Q: What surface of the target does the binder cover?

A: It covers a patch of strands and loops, plus a helix bearing a tryptophan, on the type VI secretion lipoprotein VasD from a Candidatus Manganitrophaceae bacterium. Nothing here is measured in a lab: structures and outcomes alike come from a computer model of the interface.

Q: The target sequence is: MLLLVVLMISACANKQIRLAVETSKQLNQGESGMALPLVVRVYQLRNKDRLEQADFQSLWKNDQDVLGDDLVDRREFTLHPNAKKLIEVDRIEGAEYVAIMGLFRRPDDQNKWREIHLLKGWGLTRRLMKIEAYDRKIEIVDY

The starting 65-residue minibinder is: MSIYERLYEMAREEYEEEYGEDGDFDPDDSYDKAFLVYYFYDKHPDILEEYGITVDELFSYFLSQ

Here is the predicted structure of the unmutated complex.
Amino acid sequence: MLLLVVLMISACANKQIRLAVETSKQLNQGESGMALPLVVRVYQLRNKDRLEQADFQSLWKNDQDVLGDDLVDRREFTLHPNAKKLIEVDRIEGAEYVAIMGLFRRPDDQNKWREIHLLKGWGLTRRLMKIEAYDRKIEIVDY
Amino acid sequence: MSIYERLYEMAREEYEEEYGEDGDFDPDDSYDKAFLVYYFYDKHPDILEEYGITVDELFSYFLSQ
């Protein structure tokens, strides 16, 4: 009896952010046109403003200092061309946003190398965020 | 020294020559290591073809360093 109650409480304790990622055959093309593996960072943030104002190079080289107190959690994953990957991370207390940044070889100048999503209401439904990654773009296509 | 070790050392030296003033290479940063792979494929694709090394093989080796 007591063991069953403990197991039930433990099962209700953790919320997850679930990202279903699909990648293009032309993912992250180099100068020669070859599709390349892509490192992605998944950030959990208290606030989106510092991420939104940051440029690619500052996040590449110095994201922890740039994001400062906004940064709650930082994970890295590798994506391969023409593939599907499920990323699951624990939602950390205090996180209000999730962001995904593709560390593209040739990042665009219109911030398509990253996307940000508000987590309000997310933990109540165990929703799956669908993400597509392309040559120079990563985007949330369903949530 | 394996071919992979030689390619890694070459890529590290070329990184320092081109980007050393922008910041030190960080061997704990996965993207710094991924960048070496991307740089190598842009600069030396013929070497990789000669040895039959795929991008995934090079990527796996470099990121494990």

Each trial mutates the incumbent, the best design so far, and is compared with it. What does Ser30 to Glu do?

A: It ranks lower. Ser30, in binder helix 2, hydrogen bonds to target Glu76. The variant cannot be placed reliably, but a second carboxylate there would plausibly be repelled.

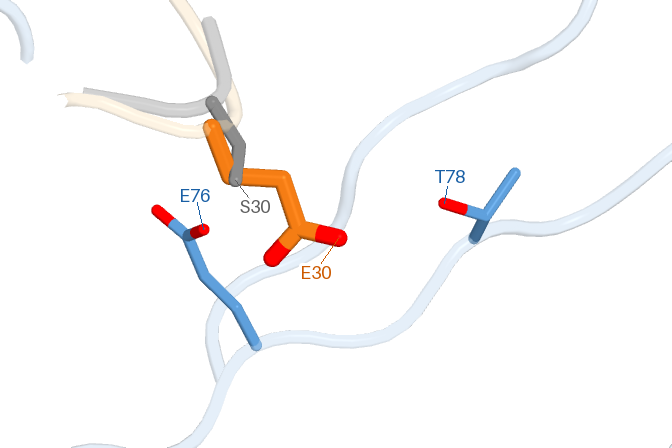
Ser30 to Glu, overlaid on the earlier pose near target Glu76 and Thr78, with the old side chain gray, the new one orange and target residues blue. These views use one predicted model apiece and draw its polar contacts as dashes; only those that persist from model to model count as bonds in the text.

Q: What about Asp42 to Ser with Leu63 to Glu?

A: This is expected to be a weaker binder. Asp42, in helix 2, forms a salt bridge with target Arg105 and a hydrogen bond to the backbone of target Glu31. Leu63, in helix 4, only grazes target Thr78. The new pose is uncertain, and either mutation could be responsible.

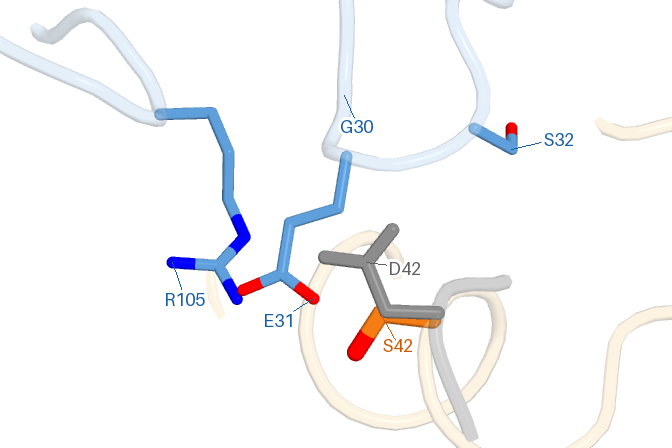
Asp42 to Ser, overlaid on the earlier pose near target Glu31 and Arg105.

Q: And Phe35 to Met with Ser60 to Asp?

A: The pair ranks higher and becomes the incumbent. In helix 2, Phe35 rests on target Trp60, whereas Met35 lies against target Arg105. In helix 4, Ser60 has no steady partner, but Asp60 hydrogen bonds to target His80, which binder Asp56 now also touches. Binder Asp29 trades its salt bridge with target Arg41 for a hydrogen bond to target Trp60. This trial alone cannot divide the credit.

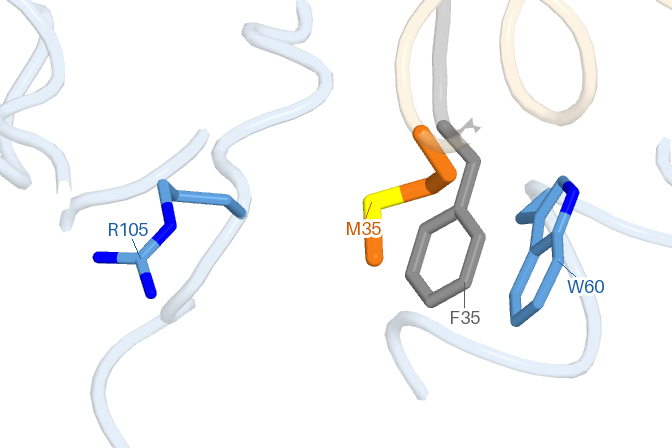
Phe35 to Met, with target Trp60 and Arg105.

Q: How do Asp56 to Gly and Phe59 to Leu fare together?

A: They rank far lower, with no dependable pose. In helix 4, Asp56 hydrogen bonds to target His80, and Phe59 covers target Pro37, Val39 and Thr78. Leucine may cover that largely nonpolar patch less well, and glycine may loosen the helix.

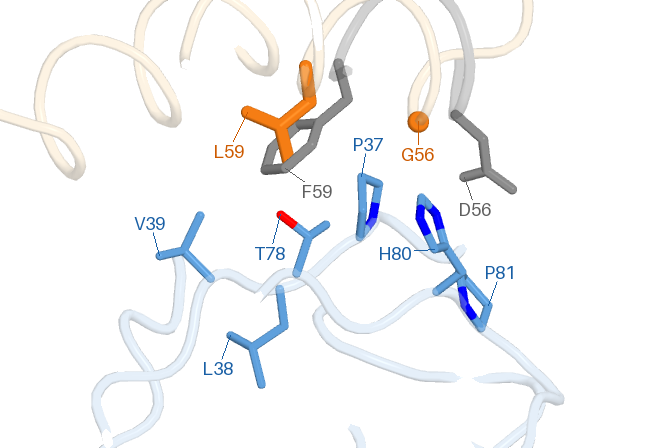
Phe59 to Leu and Asp56 to Gly, with target Pro37, Val39, Thr78 and His80.

Q: What happens with Tyr41 to Ala?

A: A weaker binder is expected. The ring, on helix 2, lies across target Met34 and Leu36. Alanine is probably too short to reach these greasy loop residues, though the variant's placement is unresolved.

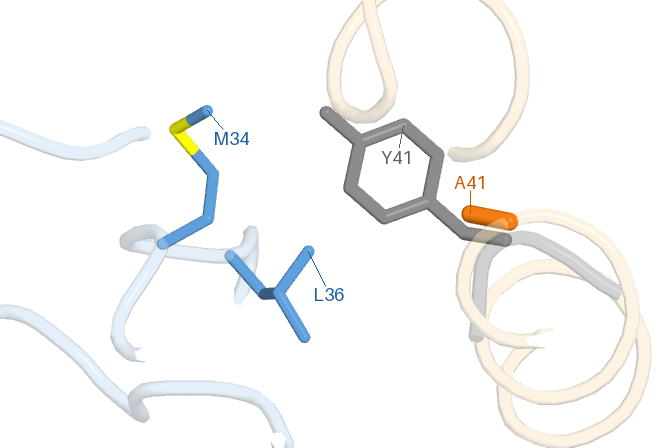
Tyr41 to Ala, overlaid on the earlier pose near target Met34 and Leu36.

Q: And Asp32 to Val with Asp60 to Ala?

A: That ranks lower and gives no trustworthy pose. Binder Asp32 only brushes target Trp60, while binder Asp60 hydrogen bonds to target His80. Alanine cannot keep that bond, but the valine may share the blame.

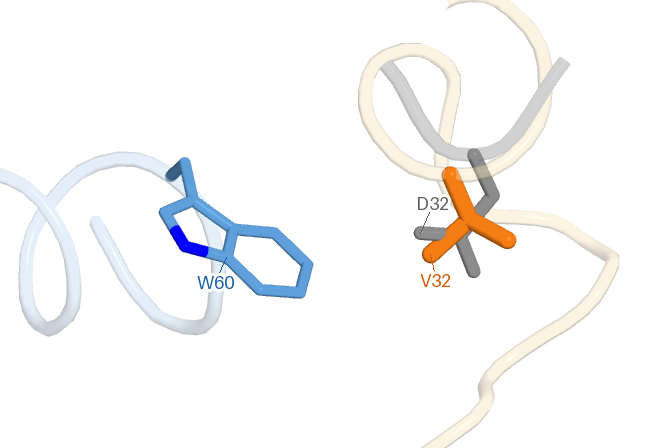
Asp32 to Val, with target Trp60.

Q: What does Asp56 to Asn do?

A: It is expected to be a much stronger binder, and it takes over as the incumbent. Asn56 still sits against target His80 but loses aspartate's hydrogen bond to it, while binder Phe59 gains contact with target Leu38. A neutral amide of the same size may let helix 4 settle better, although the contacts hardly explain so large a gain.

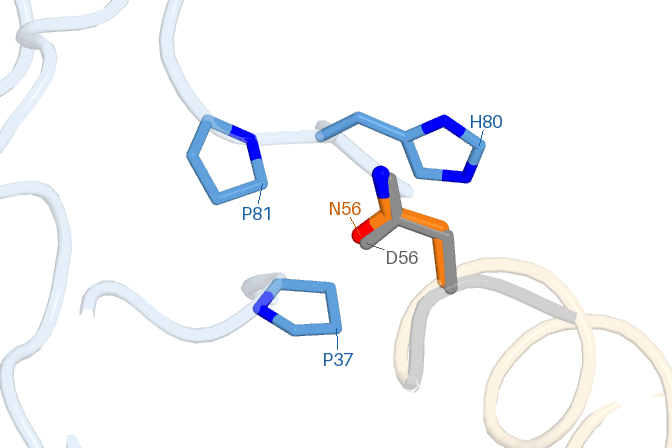
Asp56 to Asn, with target Pro37, His80 and Pro81.

Q: What about Asn56 to Val with Leu63 to Trp?

A: The variant ranks far lower. In the incumbent, Asn56 meets target His80 and Leu63 meets target Val39. The new contacts are unclear, but branched valine may fit poorly, or tryptophan may crowd the target's strands.

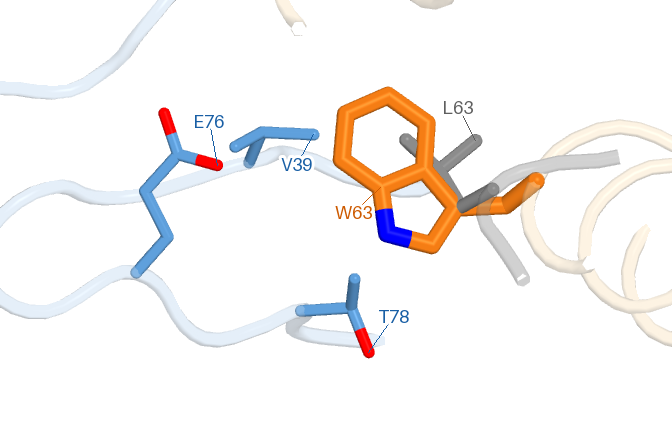
Leu63 to Trp, with target Val39, Glu76 and Thr78.

Q: And Asp29 to Trp with Tyr31 to Trp?

A: A much weaker binder is expected, with no settled pose. Asp29, in a binder loop, hydrogen bonds to target Trp60. Tyr31, in helix 2, nestles among target Phe56, Trp60, Leu103 and Phe104, and bonds to the backbone of that Phe104. Two indole rings may be more than this region can hold.

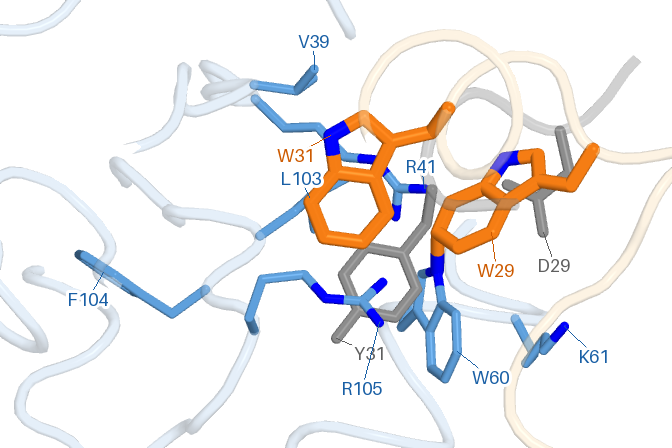
Tyr31 to Trp and Asp29 to Trp, with target Arg41, Trp60, Leu103 and Phe104.

Q: How about Tyr31 to Met with Tyr41 to Glu?

A: This ranks higher, so both mutations carry forward. Met31 keeps target Trp60 and Leu103 but gives up target Phe56 and Phe104, including the backbone bond. Glu41 still lies on target Met34 and Leu36, presumably using the carbon stem that alanine lacks. Binder Asp32 gains a hydrogen bond to target Trp60, binder Met35 moves from target Arg105 onto that tryptophan, and binder Val55 reaches target Leu36. The gain may come from this reseating, but neither mutation is isolated.

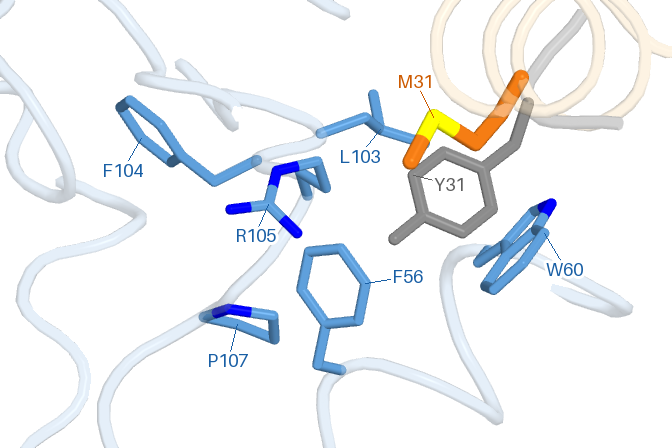
Tyr31 to Met, with target Phe56, Trp60, Leu103 and Phe104.

Q: What do Glu21 to Asp and Met31 to Glu do?

A: Together they rank far lower, and the pose is uncertain. Glu21 sits in a binder loop without a lasting target contact, so the likelier cause is a charge replacing Met31 against the hydrophobic target residues Trp60 and Leu103.

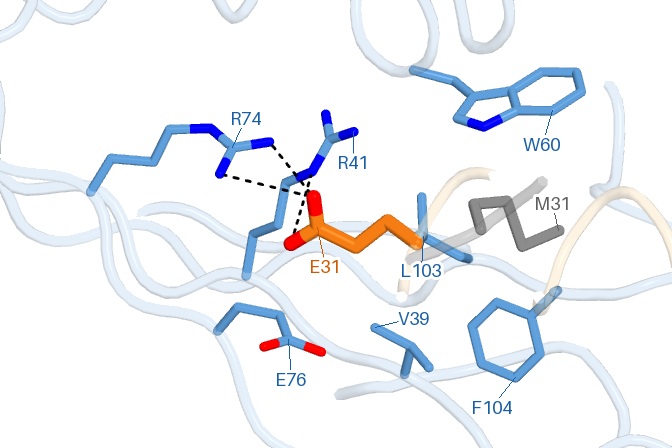
Met31 to Glu, with target Trp60, Glu76 and Leu103.

Q: And Ser30 to Ala with Asn56 to Asp?

A: That is expected to be a much weaker binder. Ala30 keeps serine's contact with target Val39 but loses the hydrogen bond to target Glu76. Asp56 regains its bond to target His80, yet binder Glu41 and Val55 leave target Leu36, and binder Phe59 leaves target Val39. This fits the earlier preference for asparagine, though the missing hydroxyl may also matter.

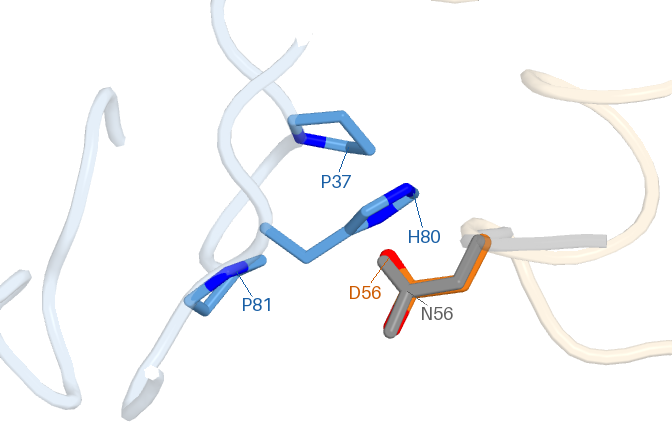
Asn56 to Asp, with target Pro37, His80 and Pro81.

Q: What about Asp29 to Val with Tyr38 to Asn?

A: It ranks far lower and cannot be placed with confidence. In the incumbent, Asp29 forms a salt bridge with target Arg41. Tyr38, in helix 2, lies against target Leu36 and Arg105 and hydrogen bonds to target Asn28 and the backbone of target Pro37. Valine lacks the charge and asparagine the reach, so either loss could hurt.

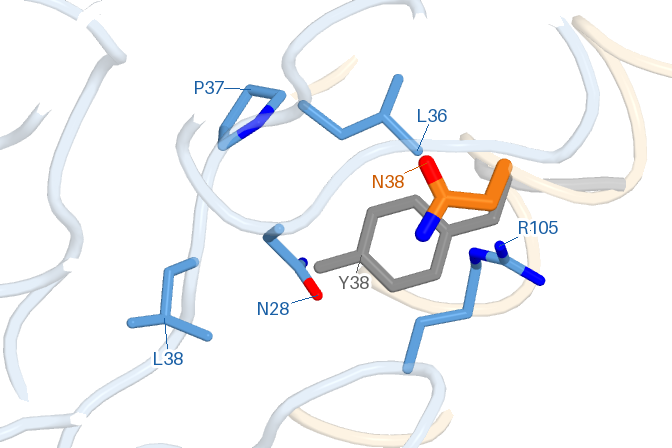
Tyr38 to Asn, overlaid on the earlier pose near target Asn28, Leu36, Pro37 and Arg105.

Q: How does Ser30 to Phe fare?

A: It ranks far lower. The binder adopts a different pose, with Phe30 against target Ala20, Val21, Glu22, Lys84 and Lys130. The ring probably cannot fit where serine sits, beside target Val39 and Glu76.

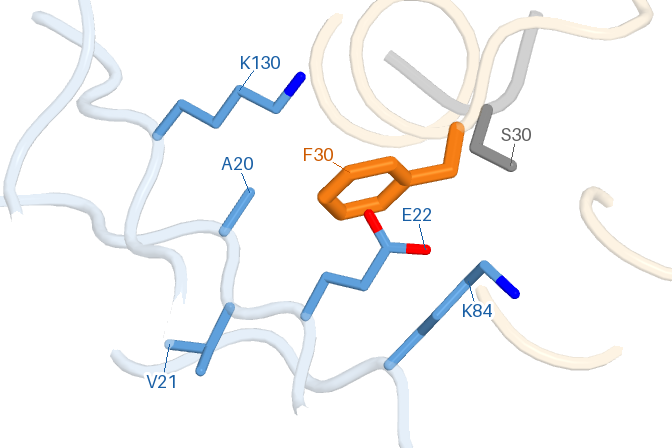
Ser30 to Phe, with the old binder overlaid on the new pose near target Ala20, Val21, Glu22, Lys84 and Lys130.

Q: And Val55 to Ala with Asn56 to Leu?

A: A much weaker binder is expected, and no clear pose emerges. Val55, in helix 4, touches target Met34, Leu36 and Pro37, which alanine would probably cover less fully. Leucine also removes the polar amide beside target His80, and the two effects cannot be separated.

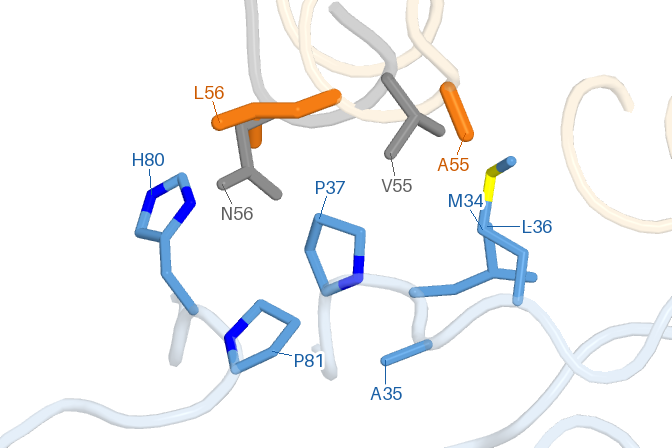
Val55 to Ala and Asn56 to Leu, with target Met34, Leu36, Pro37 and His80.

Q: What happens with Asp42 to Asn and Asn56 to His?

A: The pair ranks far lower. Asp42 rests against target Glu31, which Asn42 only skims. His56 stays on target His80 and adds a hydrogen bond, but binder Val55 loses target Leu36. These modest shifts do not fully explain the drop.

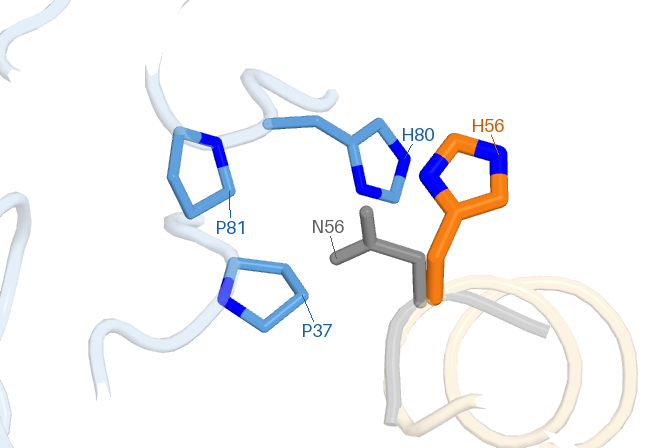
Asn56 to His, with target Pro37, His80 and Pro81.

Q: What does Met35 to Phe do?

A: It is expected to be a much weaker binder. Phe35 keeps target Trp60 and adds target Arg105, which also forms a salt bridge with binder Asp42. However, binder Ser30 loses target Val39, and binder Glu41 and Val55 lose target Leu36. The rigid ring may shift the binder away from nonpolar contacts that flexible methionine allows.

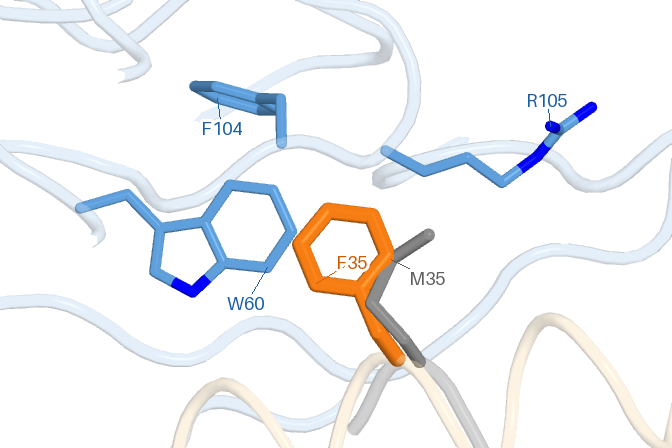
Met35 to Phe, with target Trp60, Phe104 and Arg105.

Q: And Ala34 to Leu?

A: That ranks far lower. Ala34, in helix 2, makes only glancing contact with target Val39. Leucine may be too large for the gap, though there is no reliable pose to confirm a clash.

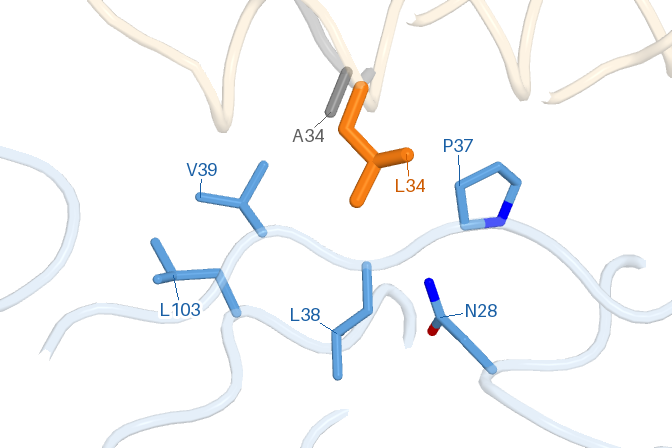
Ala34 to Leu, overlaid on the earlier pose near target Pro37, Leu38, Val39 and Leu103.

Q: Which design is best overall?

A: The incumbent carrying Tyr31 to Met, Phe35 to Met, Tyr41 to Glu, Asp56 to Asn and Ser60 to Asp. It ranks far higher than the start, and its interface is confidently predicted.

Its sequence is: MSIYERLYEMAREEYEEEYGEDGDFDPDDSMDKAMLVYYFEDKHPDILEEYGITVNELFDYFLSQ

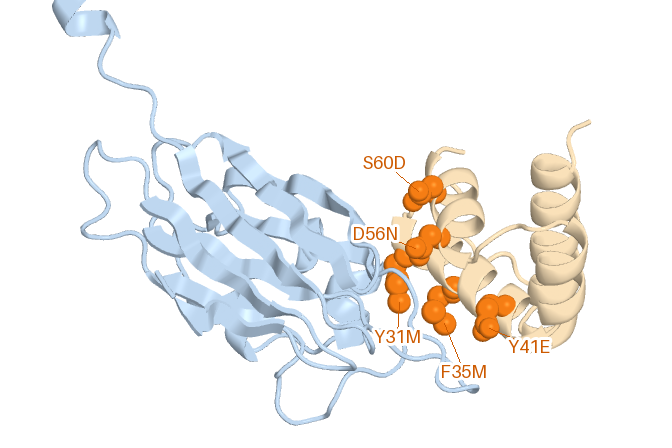
The final complex, with the target pale blue, the binder pale orange and side chains that differ from the start as orange spheres.

Q: What does this target want from a binder?

A: On binder helix 2, the predictions favor flexible, nonpolar methionines at 31 and 35 against target Trp60, a small hydroxyl at 30 for target Glu76, and a small residue at 34. They also favor keeping Tyr38 with its hydrogen bonds, and enough length at 41 to reach target Met34 and Leu36. Binder Asp29 and Asp32 pair with target Arg41 and Lys61.

On helix 4, they favor Val55 and Phe59 over the target's nonpolar stretch from Met34 to Val39, with neutral Asn56 and hydrogen-bonding Asp60 beside target His80.

They disfavor bulk at binder positions 30 and 34, phenylalanine at 35, and negative charge at 30, 56 and probably 31. Preferences drawn from paired mutations are less certain. Variants that gain a hydrogen bond or salt bridge while slipping off target Leu36 all rank far lower, so that nonpolar contact looks worth protecting.